# Interface mutations in a minibinder against a nucleoside triphosphate pyrophosphatase

Target sequence: MTRRLILASQSPARLGLLKAAGFAPDVIVSGVDEDAVTAPTPAELARALAEAKASVVAARPEARDAVVIGCDSVLDLDGQALGKPADAEEATARWKSMRGRAGTLQTGHCVYADGRWTSAVASTVVRFGEPTDAEIAAYVATGEPLYVAGAFTLDGRSAPFIDGIDGDHGNVIGLSLPLVRRLLAELGVGITELWAPTEA

Starting binder sequence: SKFAKLVEQMLNNAREGGMSKEDFMKLLKNAAEIAQRHGVKFTKEILEEVKELMKKYGLYDEEKFEKLYKKLLNQ

Predicted structure:
């Protein structure tokens, strides 16, 4: 019997990564007030947010006998935690500040199963290219950067502005599937238990 | 407090789903462990706020909560 998986995230990118990897997650929005969560570092902030989301969703009736994954990503630029920009002006300023630099995508993961939990952070270095002011303006005008942590996408319109990454590609997009596997293993859950049947 | 706000969200979900007091206490213990890892110092004020919320939602287990209460105050 395929065990149920719940993704405690609204991110279409995270849902897509899990589906592509053969999972069939149900999405449940946590409703956690993210501005109320603080931590001393961007990595710990991402971890704390992932834990809060998983904890709230784990209390839902849908989570009975299910595995719950909570996730949150922040861009760590010189120790500053950068989430979604508030508006186009902030997105523009963000790109002007980060072009030609490297940052770290910090993604917190929390897995809940069978009344137990575990969490960790996956870290992936992102090397930003040097888009011109005109390219930045055009990108911001699409609205895309307003909906993603760090104001960029690796797999969207800003992809030509990313010179490379050091680490897990999925972690930049939304979550680290290798880390999810390790966290599940810590709780005694094999990833193949969560795969959707190929013949349903 | 921030911890109490999180617990209230959990309580609302647990009540909607008809969760037992026993099962909720397991989730609360886990949430407290998470908070301690992040440096939260549990005070009487925080724990009394949580107690009142648990009573409000009908999920207060006196024996188990008072055991956790004492443990968290001695952190």
């Amino acid at each position: 019997m395929t065990r149920r998986l719940i993704l405690a995230s609204q991110s279409p990118a995270r849902l897509g990564l899990l589906k592509a990897a053969g999972f069939a997650p149900d999405v449940i929005v946590s409703g956690v007030d993210e501005d109320a969560v603080t931590a001393p570092t961007p990595a710990e902030l991402a971890r704390a947010l992932a834990e809060a989301k998983a904890s709230v969703v784990a209390a839902r009736p849908e989570a009975r006998d299910a595995v719950v994954i909570g996730c949150d990503s922040v861009l760590d630029l010189d120790g500053q935690a950068l989430g979604k920009p508030a508006d186009a002006e902030e997105a523009t300023a963000r790109w002007k500040s980060m072009r030609g630099r490297a940052g770290t995508l910090q993604t917190g993961h929390c897995v809940y199963a069978d009344g137990r939990w575990t969490s960790a952070v996956a870290s992936t270095v992102v090397r930003f290219g040097e888009p011109t002011d005109a390219e930045i303006a055009a990108y911001v005008a699409t609205g895309e950067p307003l909906y993603v942590a760090g104001a960029f996408t690796l797999d969207g319109r800003s992809a030509p502005f990313i010179d490379g990454i050091d680490g897990d590609h999925g972690n930049v997009i939304g979550l680290s599937l290798p880390l999810v596997r390790r966290l599940l293993a810590e709780l005694g859950v094999g990833i193949t238990e969560l795969w959707a049947p190929t013949e349903a | 407090s921030k911890f109490a706000k999180l617990v209230e969200q959990m309580l609302n979900n647990a009540r909607e789903g008809g969760m037992s007091k026993e099962d909720f206490m397991k989730l609360l213990k886990n949430a407290a462990e998470i908070a301690q890892r992040h440096g939260v110092k549990f005070t009487k004020e925080i724990l009394e706020e949580v107690k009142e919320l648990m009573k409000k939602y009908g999920l207060y287990d006196e024996e188990k909560f008072e055991k956790l209460y004492k443990k968290l105050l001695n952190q």

The target is a nucleoside triphosphate pyrophosphatase from Actinomycetes. The site centers on a target helix that presents Ala48, Glu51, Ala52, Ser55, Val56 and Ala59, flanked by loops and by strands bearing Tyr112 and Trp117. The 75-residue binder covers it with helices 1 and 2.

All structures here are computed models, and all outcomes are predictions drawn from them, not measurements. Each design mutates the best design so far and is compared with it. Residues belong to the binder unless assigned to the target.

## The two contact helices

Design 1 carries Gln9Val + Ala14Ser in helix 1. Gln9 hydrogen-bonds to the backbone of target Gly31 and rests on target Val56, while Ala14 grazes target Ala59. The pair is predicted to weaken binding greatly. No reliable binding arrangement emerges, possibly because valine cannot supply the glutamine's hydrogen bond.

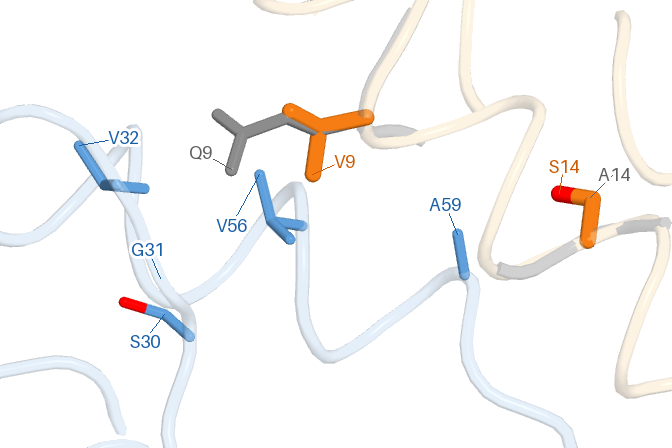
Gln9Val + Ala14Ser overlaid on the earlier pose, with old side chains gray, new ones orange, and target residues, including Gly31, Val56 and Ala59, blue. The close-ups each come from a single predicted structure, whose polar contacts are dashed; the description keeps to bonds found in a majority of the models.

Design 2 makes Ile34Val + His38Tyr in helix 2. Ile34 lies against target Glu51 and Trp117, and His38 touches target Ala48 and hydrogen-bonds to target Glu51. By the model, this binder is far less likely to bind. Its placement is uncertain; reduced packing at 34 or an oversized ring at 38 could be responsible.

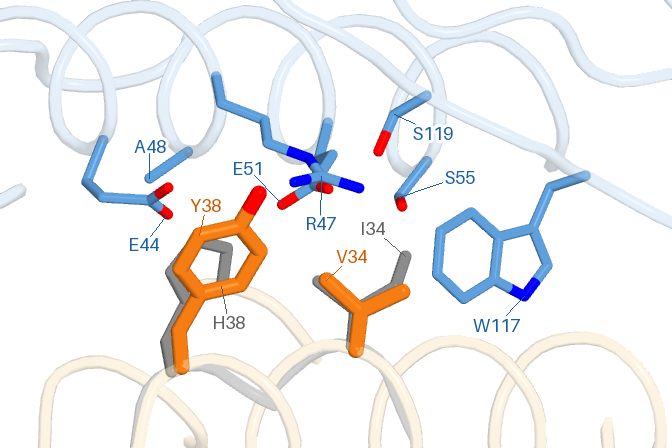
Ile34Val + His38Tyr overlaid on the earlier pose, near target Ala48, Glu51 and Trp117.

Design 3, Ala14Glu + Ile34Val, alters the light contact with target Ala59 and the packing against target Glu51 and Trp117. It is expected to hurt severely. The model finds no convincing complex. Val34 recurs from design 2, which casts suspicion on it, but the new charge at 14 may also matter.

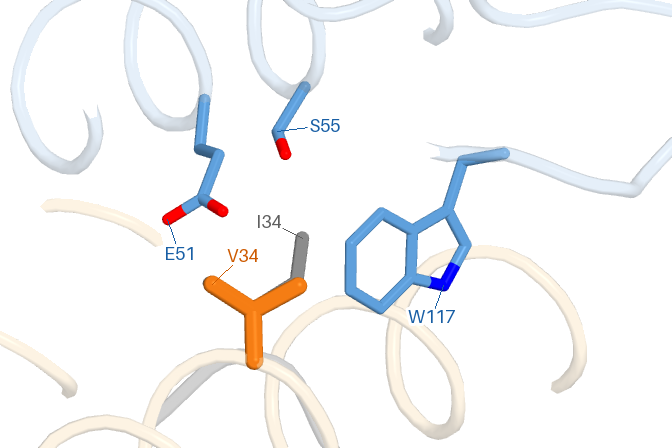
Ile34Val overlaid on the earlier pose, beside target Glu51, Ser55 and Trp117.

Design 4 introduces Leu27Pro + Arg37Asn in helix 2. Leu27 contacts target Ala58, Ala59 and Tyr112; Arg37 lies against target Arg47 and Trp117 and forms a salt bridge with target Glu51. Strong destabilization of the complex is predicted. The binder has no dependable position, plausibly because proline, lacking a backbone NH, disrupts the helix.

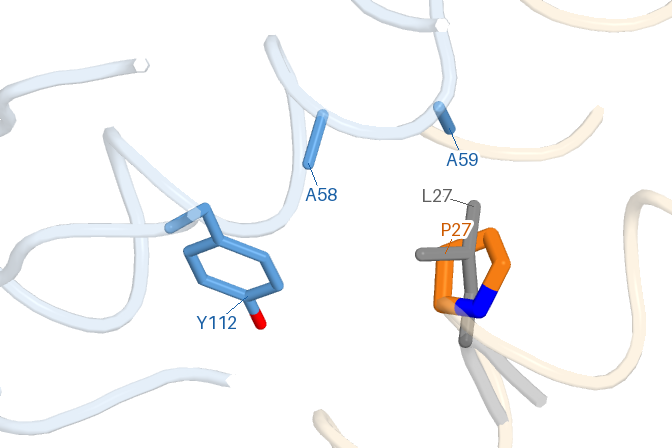
Leu27Pro with target Ala58, Ala59 and Tyr112.

## The periphery and the contact face

Design 5 combines Asn12Val + Asn74Ser, in helices 1 and 4, where neither asparagine has a lasting target contact. The mutations are predicted to strengthen binding, and both are carried forward. The new residues also lack steady contacts, so the interface offers no direct explanation.

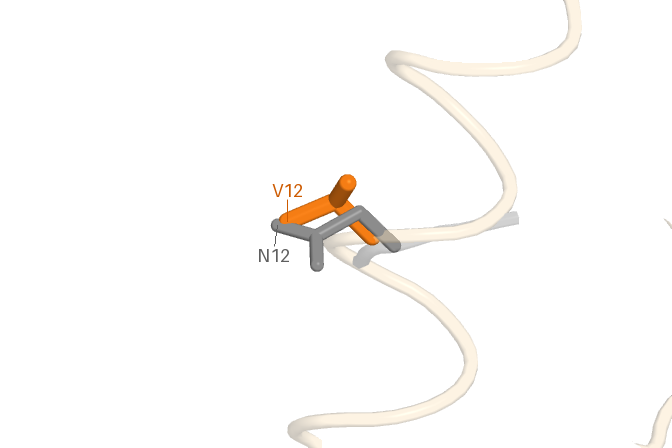
Asn12Val, with no target residue near enough to draw.

Design 6 is Gly17Ile + Ile34Phe. Gly17, in helix 1, brushes target Pro61, and Ile34 meets target Glu51 and Trp117. Binding is predicted to weaken sharply. No trustworthy pose results; both side chains grow, and either may need more room than is available.

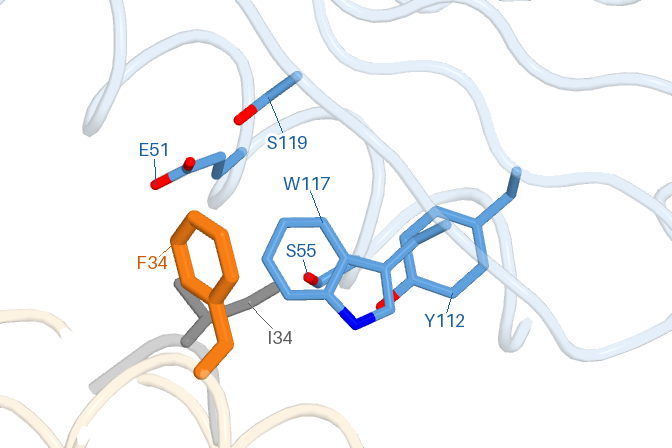
Ile34Phe overlaid on the earlier pose, near target Glu51, Tyr112 and Trp117.

Design 7 makes Gln9Tyr + Asn13Leu. Gln9 bonds to the backbone of target Gly31, while Asn13, a turn along helix 1, bonds to that of target Val56 and touches target Ala59 and Arg60. The design is less likely to bind, by the model. It adopts a different pose: Tyr9 contacts target Ala88, Val140 and Ala141 and hydrogen-bonds to target Thr92, and Leu13 skims target Ala137 and Ala141. The shift suggests that one or both amides help locate helix 1.

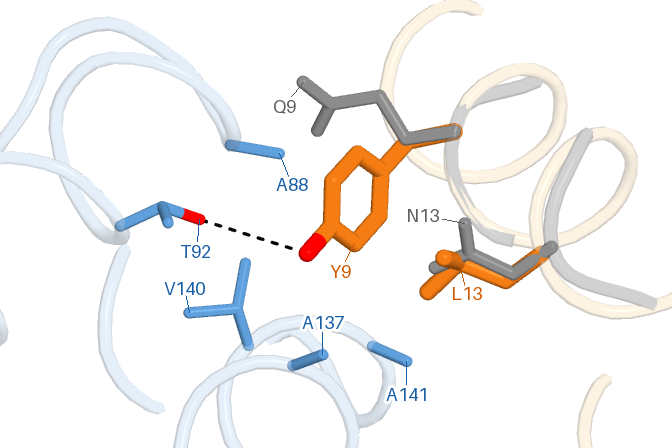
Gln9Tyr + Asn13Leu, with the old binder overlaid on the new pose, near target Ala88, Thr92 and Ala141.

## The connecting loop and helix 2

Design 8 carries Met19Lys + Arg37Val. Met19, in the loop after helix 1, covers target Ala59; Arg37 rests on target Trp117, near the like charge of target Arg47. The pair is expected to hurt badly. The binder cannot be placed reliably, perhaps because charged lysine suits the nonpolar alanine contact poorly, although Val37 may contribute.

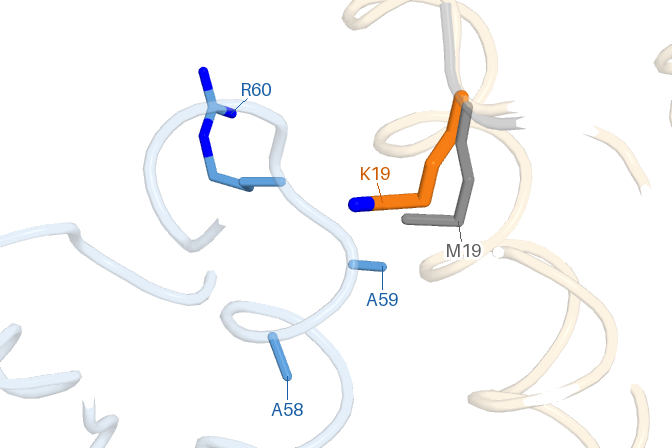
Met19Lys with target Ala58, Ala59 and Arg60.

Design 9, Ile34Asn + His38Tyr, replaces the isoleucine on target Trp117 and the histidine bonded to target Glu51. It is predicted to destabilize the complex greatly. No clear pose is found. A polar amide is probably a poor partner for the tryptophan ring, but Tyr38, shared with design 2, could also explain the result.

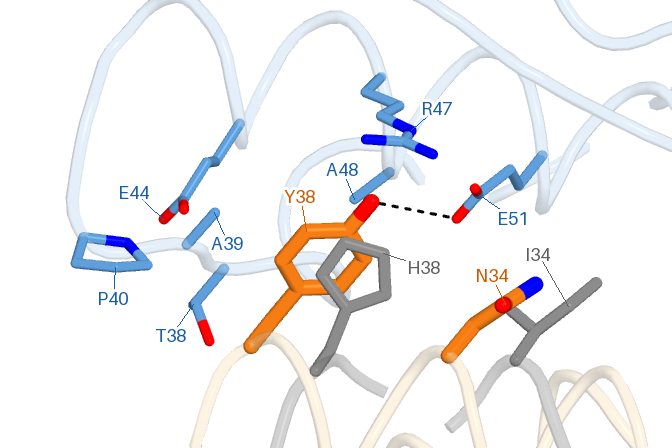
Ile34Asn + His38Tyr with target Glu44, Arg47, Ala48 and Glu51.

Design 10 introduces Arg37Ile + Val40Met. Arg37 touches target Trp117 close to target Arg47, and the loop residue Val40 has no steady target partner. By the model, this design is more likely to bind, and it becomes the best design so far. Ile37 keeps the tryptophan contact, while Met40 gains no lasting one. Relief of repulsion between the arginines is a plausible cause, though the mutations are not separated.

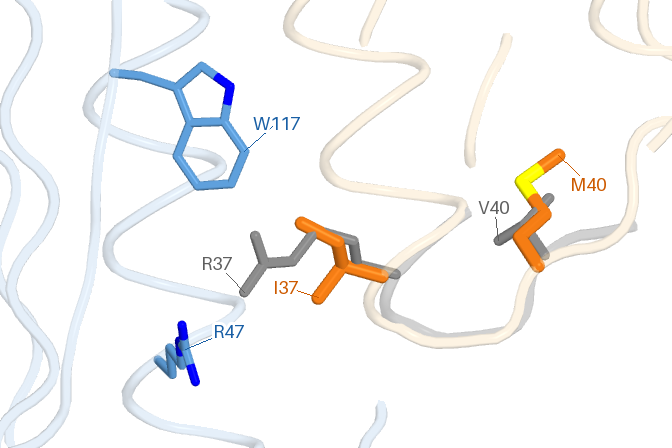
Arg37Ile + Val40Met with target Arg47 and Trp117.

## Helix 4 and the contact helices

Design 11 makes Ile37Arg + Tyr69Lys. Ile37 sits on target Trp117; Tyr69, in helix 4, has no persistent target contact. A large weakening of binding is predicted. Arg37 still meets the tryptophan and hydrogen-bonds to target Ser119, but again lies near target Arg47. Repulsion may outweigh the new bond, and losing Tyr69 may disturb the binder's fold.

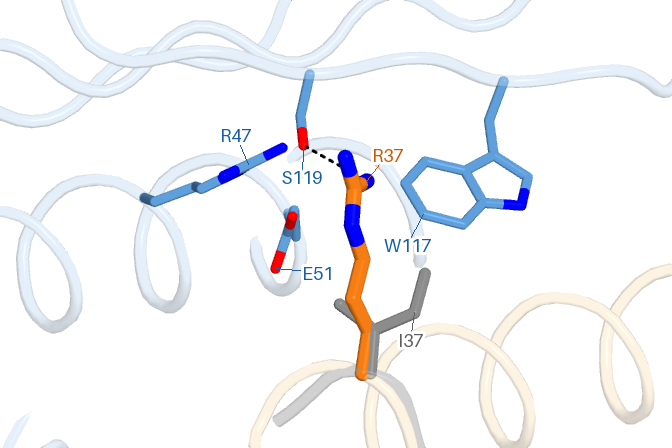
Ile37Arg with target Arg47, Glu51, Trp117 and Ser119.

Design 12 is His38Gln + Tyr69Lys, changing the histidine that contacts target Ala48 and Glu51 along with the same noncontacting tyrosine. The combination is expected to hurt greatly. No dependable complex forms in the model. Glutamine can hydrogen-bond but may not reproduce the ring's fit; Lys69, shared with design 11, is also suspect.

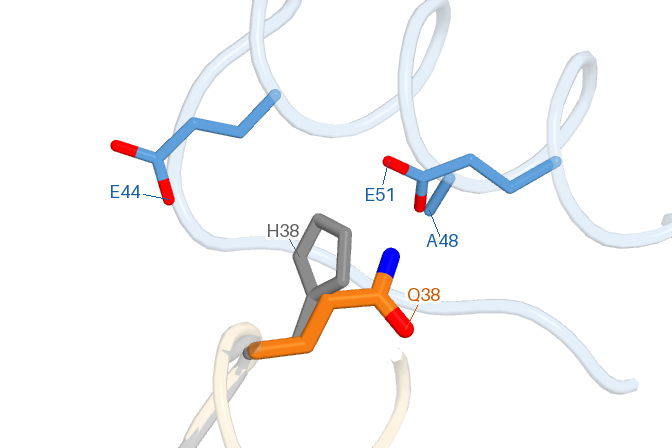
His38Gln overlaid on the earlier pose, near target Glu44, Ala48 and Glu51.

Design 13 carries Met10Ile + Asn13Ile in helix 1. Met10 spans target Ser55 and Val56, and Asn13 bonds to the latter's backbone. The complex is predicted to be much less stable. Ile10 reaches only target Val56, and Ile13 touches target Val56, Ala59 and Arg60 without the hydrogen bond. A salt bridge from Glu16 to target Arg60 disappears, as does Leu27's contact with target Ala58, suggesting that the branched side chains change how the binder sits.

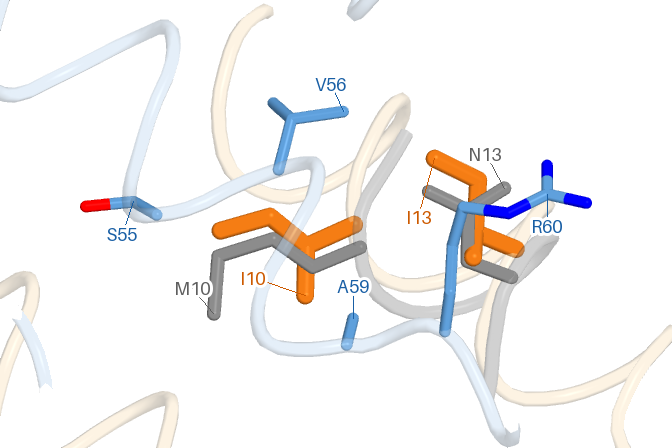
Met10Ile + Asn13Ile with target Ser55, Val56, Ala59 and Arg60.

Design 14 combines Ile37Arg + Lys67Glu. Ile37 contacts target Trp117, whereas Lys67, in helix 4, has no regular target partner. The pair is predicted to weaken binding. Arg37 retains the tryptophan contact and Glu67 makes no steady one, so contacts explain little, but the result agrees with designs 10 and 11 in favoring isoleucine over arginine.

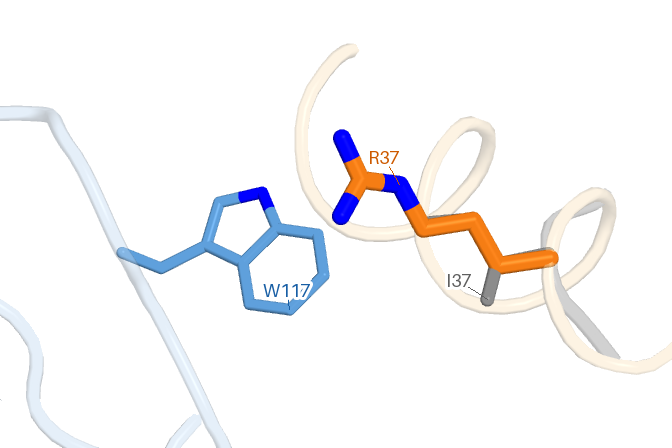
Ile37Arg with target Trp117.

## Contacts with the target's loops and strands

Design 15 makes Asn30Ile + Ile34Arg in helix 2. Asn30 hydrogen-bonds to the backbone of target Gly115 and lies against target Tyr112 and Trp117; Ile34 adjoins target Glu51 and Trp117. Binding is far less likely, by the model. The pose is unresolved. Ile30 cannot make the side-chain bond, and arginine may fit poorly at 34 despite the nearby glutamate.

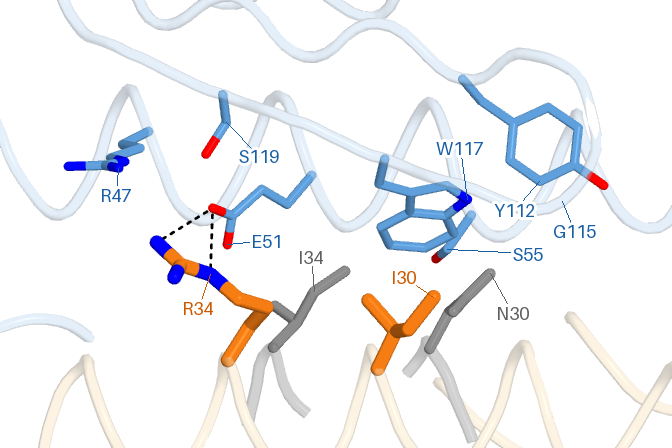
Asn30Ile + Ile34Arg with target Glu51, Tyr112, Gly115 and Trp117.

Design 16, Gln9Val + Met19Glu, changes the residues that bond to target Gly31 and cover target Ala59. It is predicted to destabilize the complex severely. As in design 1, which shares Val9, no reliable arrangement appears. The missing hydrogen bond, a charge against alanine, or both could be the cause.

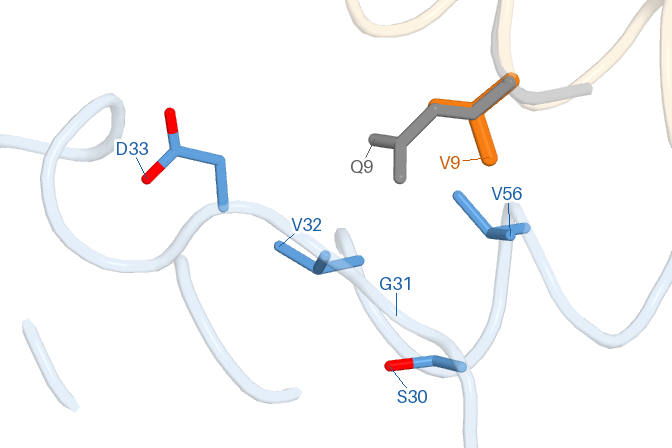
Gln9Val overlaid on the earlier pose, near target Gly31, Val32 and Val56.

Design 17 introduces Met19Leu + Asn30Val. Met19 touches target Ala59, and Asn30 engages target Tyr112, Gly115 and Trp117. These mutations are expected to hurt a great deal. The binder finds no well-defined position. Since leucine keeps position 19 nonpolar, loss of the amide at 30 seems the likelier cause, though methionine's shape may matter too.

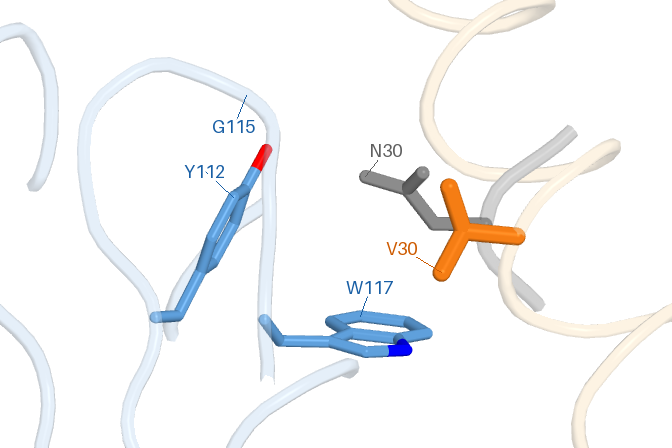
Asn30Val with target Tyr112, Gly115 and Trp117.

Design 18 carries Asn13Glu + Asn30Trp, replacing the asparagines bonded to the backbones of target Val56 and Gly115. Binding is predicted to be much weaker. No credible pose emerges. Charged glutamate cannot donate a hydrogen bond as asparagine does, and tryptophan may be too bulky beside the target's aromatic residues.

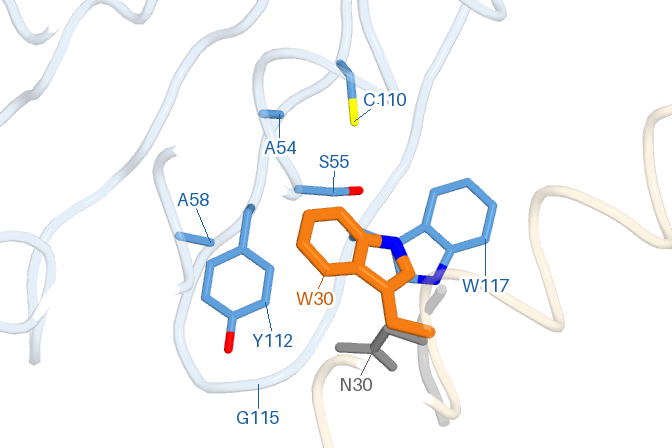
Asn30Trp with target Ser55, Tyr112, Gly115 and Trp117.

## The whole interface

The best design overall is design 10, which carries Asn12Val + Arg37Ile + Val40Met + Asn74Ser. By the model, it is far more likely to bind than the starting binder, and its interface is predicted with confidence.

Final binder sequence: SKFAKLVEQMLVNAREGGMSKEDFMKLLKNAAEIAQIHGMKFTKEILEEVKELMKKYGLYDEEKFEKLYKKLLSQ

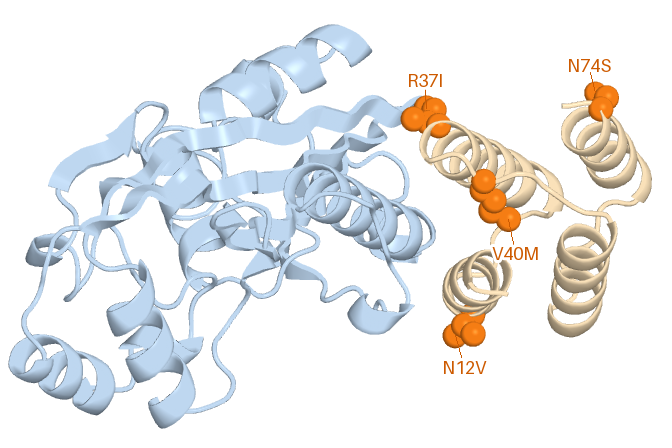
The final complex, with the target pale blue, the binder pale orange, and side chains that differ from the start as orange spheres.

The predictions favor a binder whose amide side chains hydrogen-bond to the target's backbone: Gln9 to target Gly31, Asn13 to target Val56, and Asn30 to target Gly115. Around these, nonpolar Leu6, Met10, Met19 and Leu27 cover the target helix from Ala52 to Ala59. Along helix 2, they favor isoleucines at 34 and 37 against target Trp117, and His38 bonded to target Glu51. The final model also has polar links from Glu16 to target Arg60, the Gly17 backbone to target Arg64, and Glu33 to target Trp117.

The predictions argue against replacing the three amides with hydrophobic residues, placing a charge at 19 or a proline in helix 2, changing size or polarity at 34, replacing His38, and setting arginine at 37 near target Arg47. Positions without target contacts also appear to matter. Because every design changes two residues, each single-position preference remains an inference.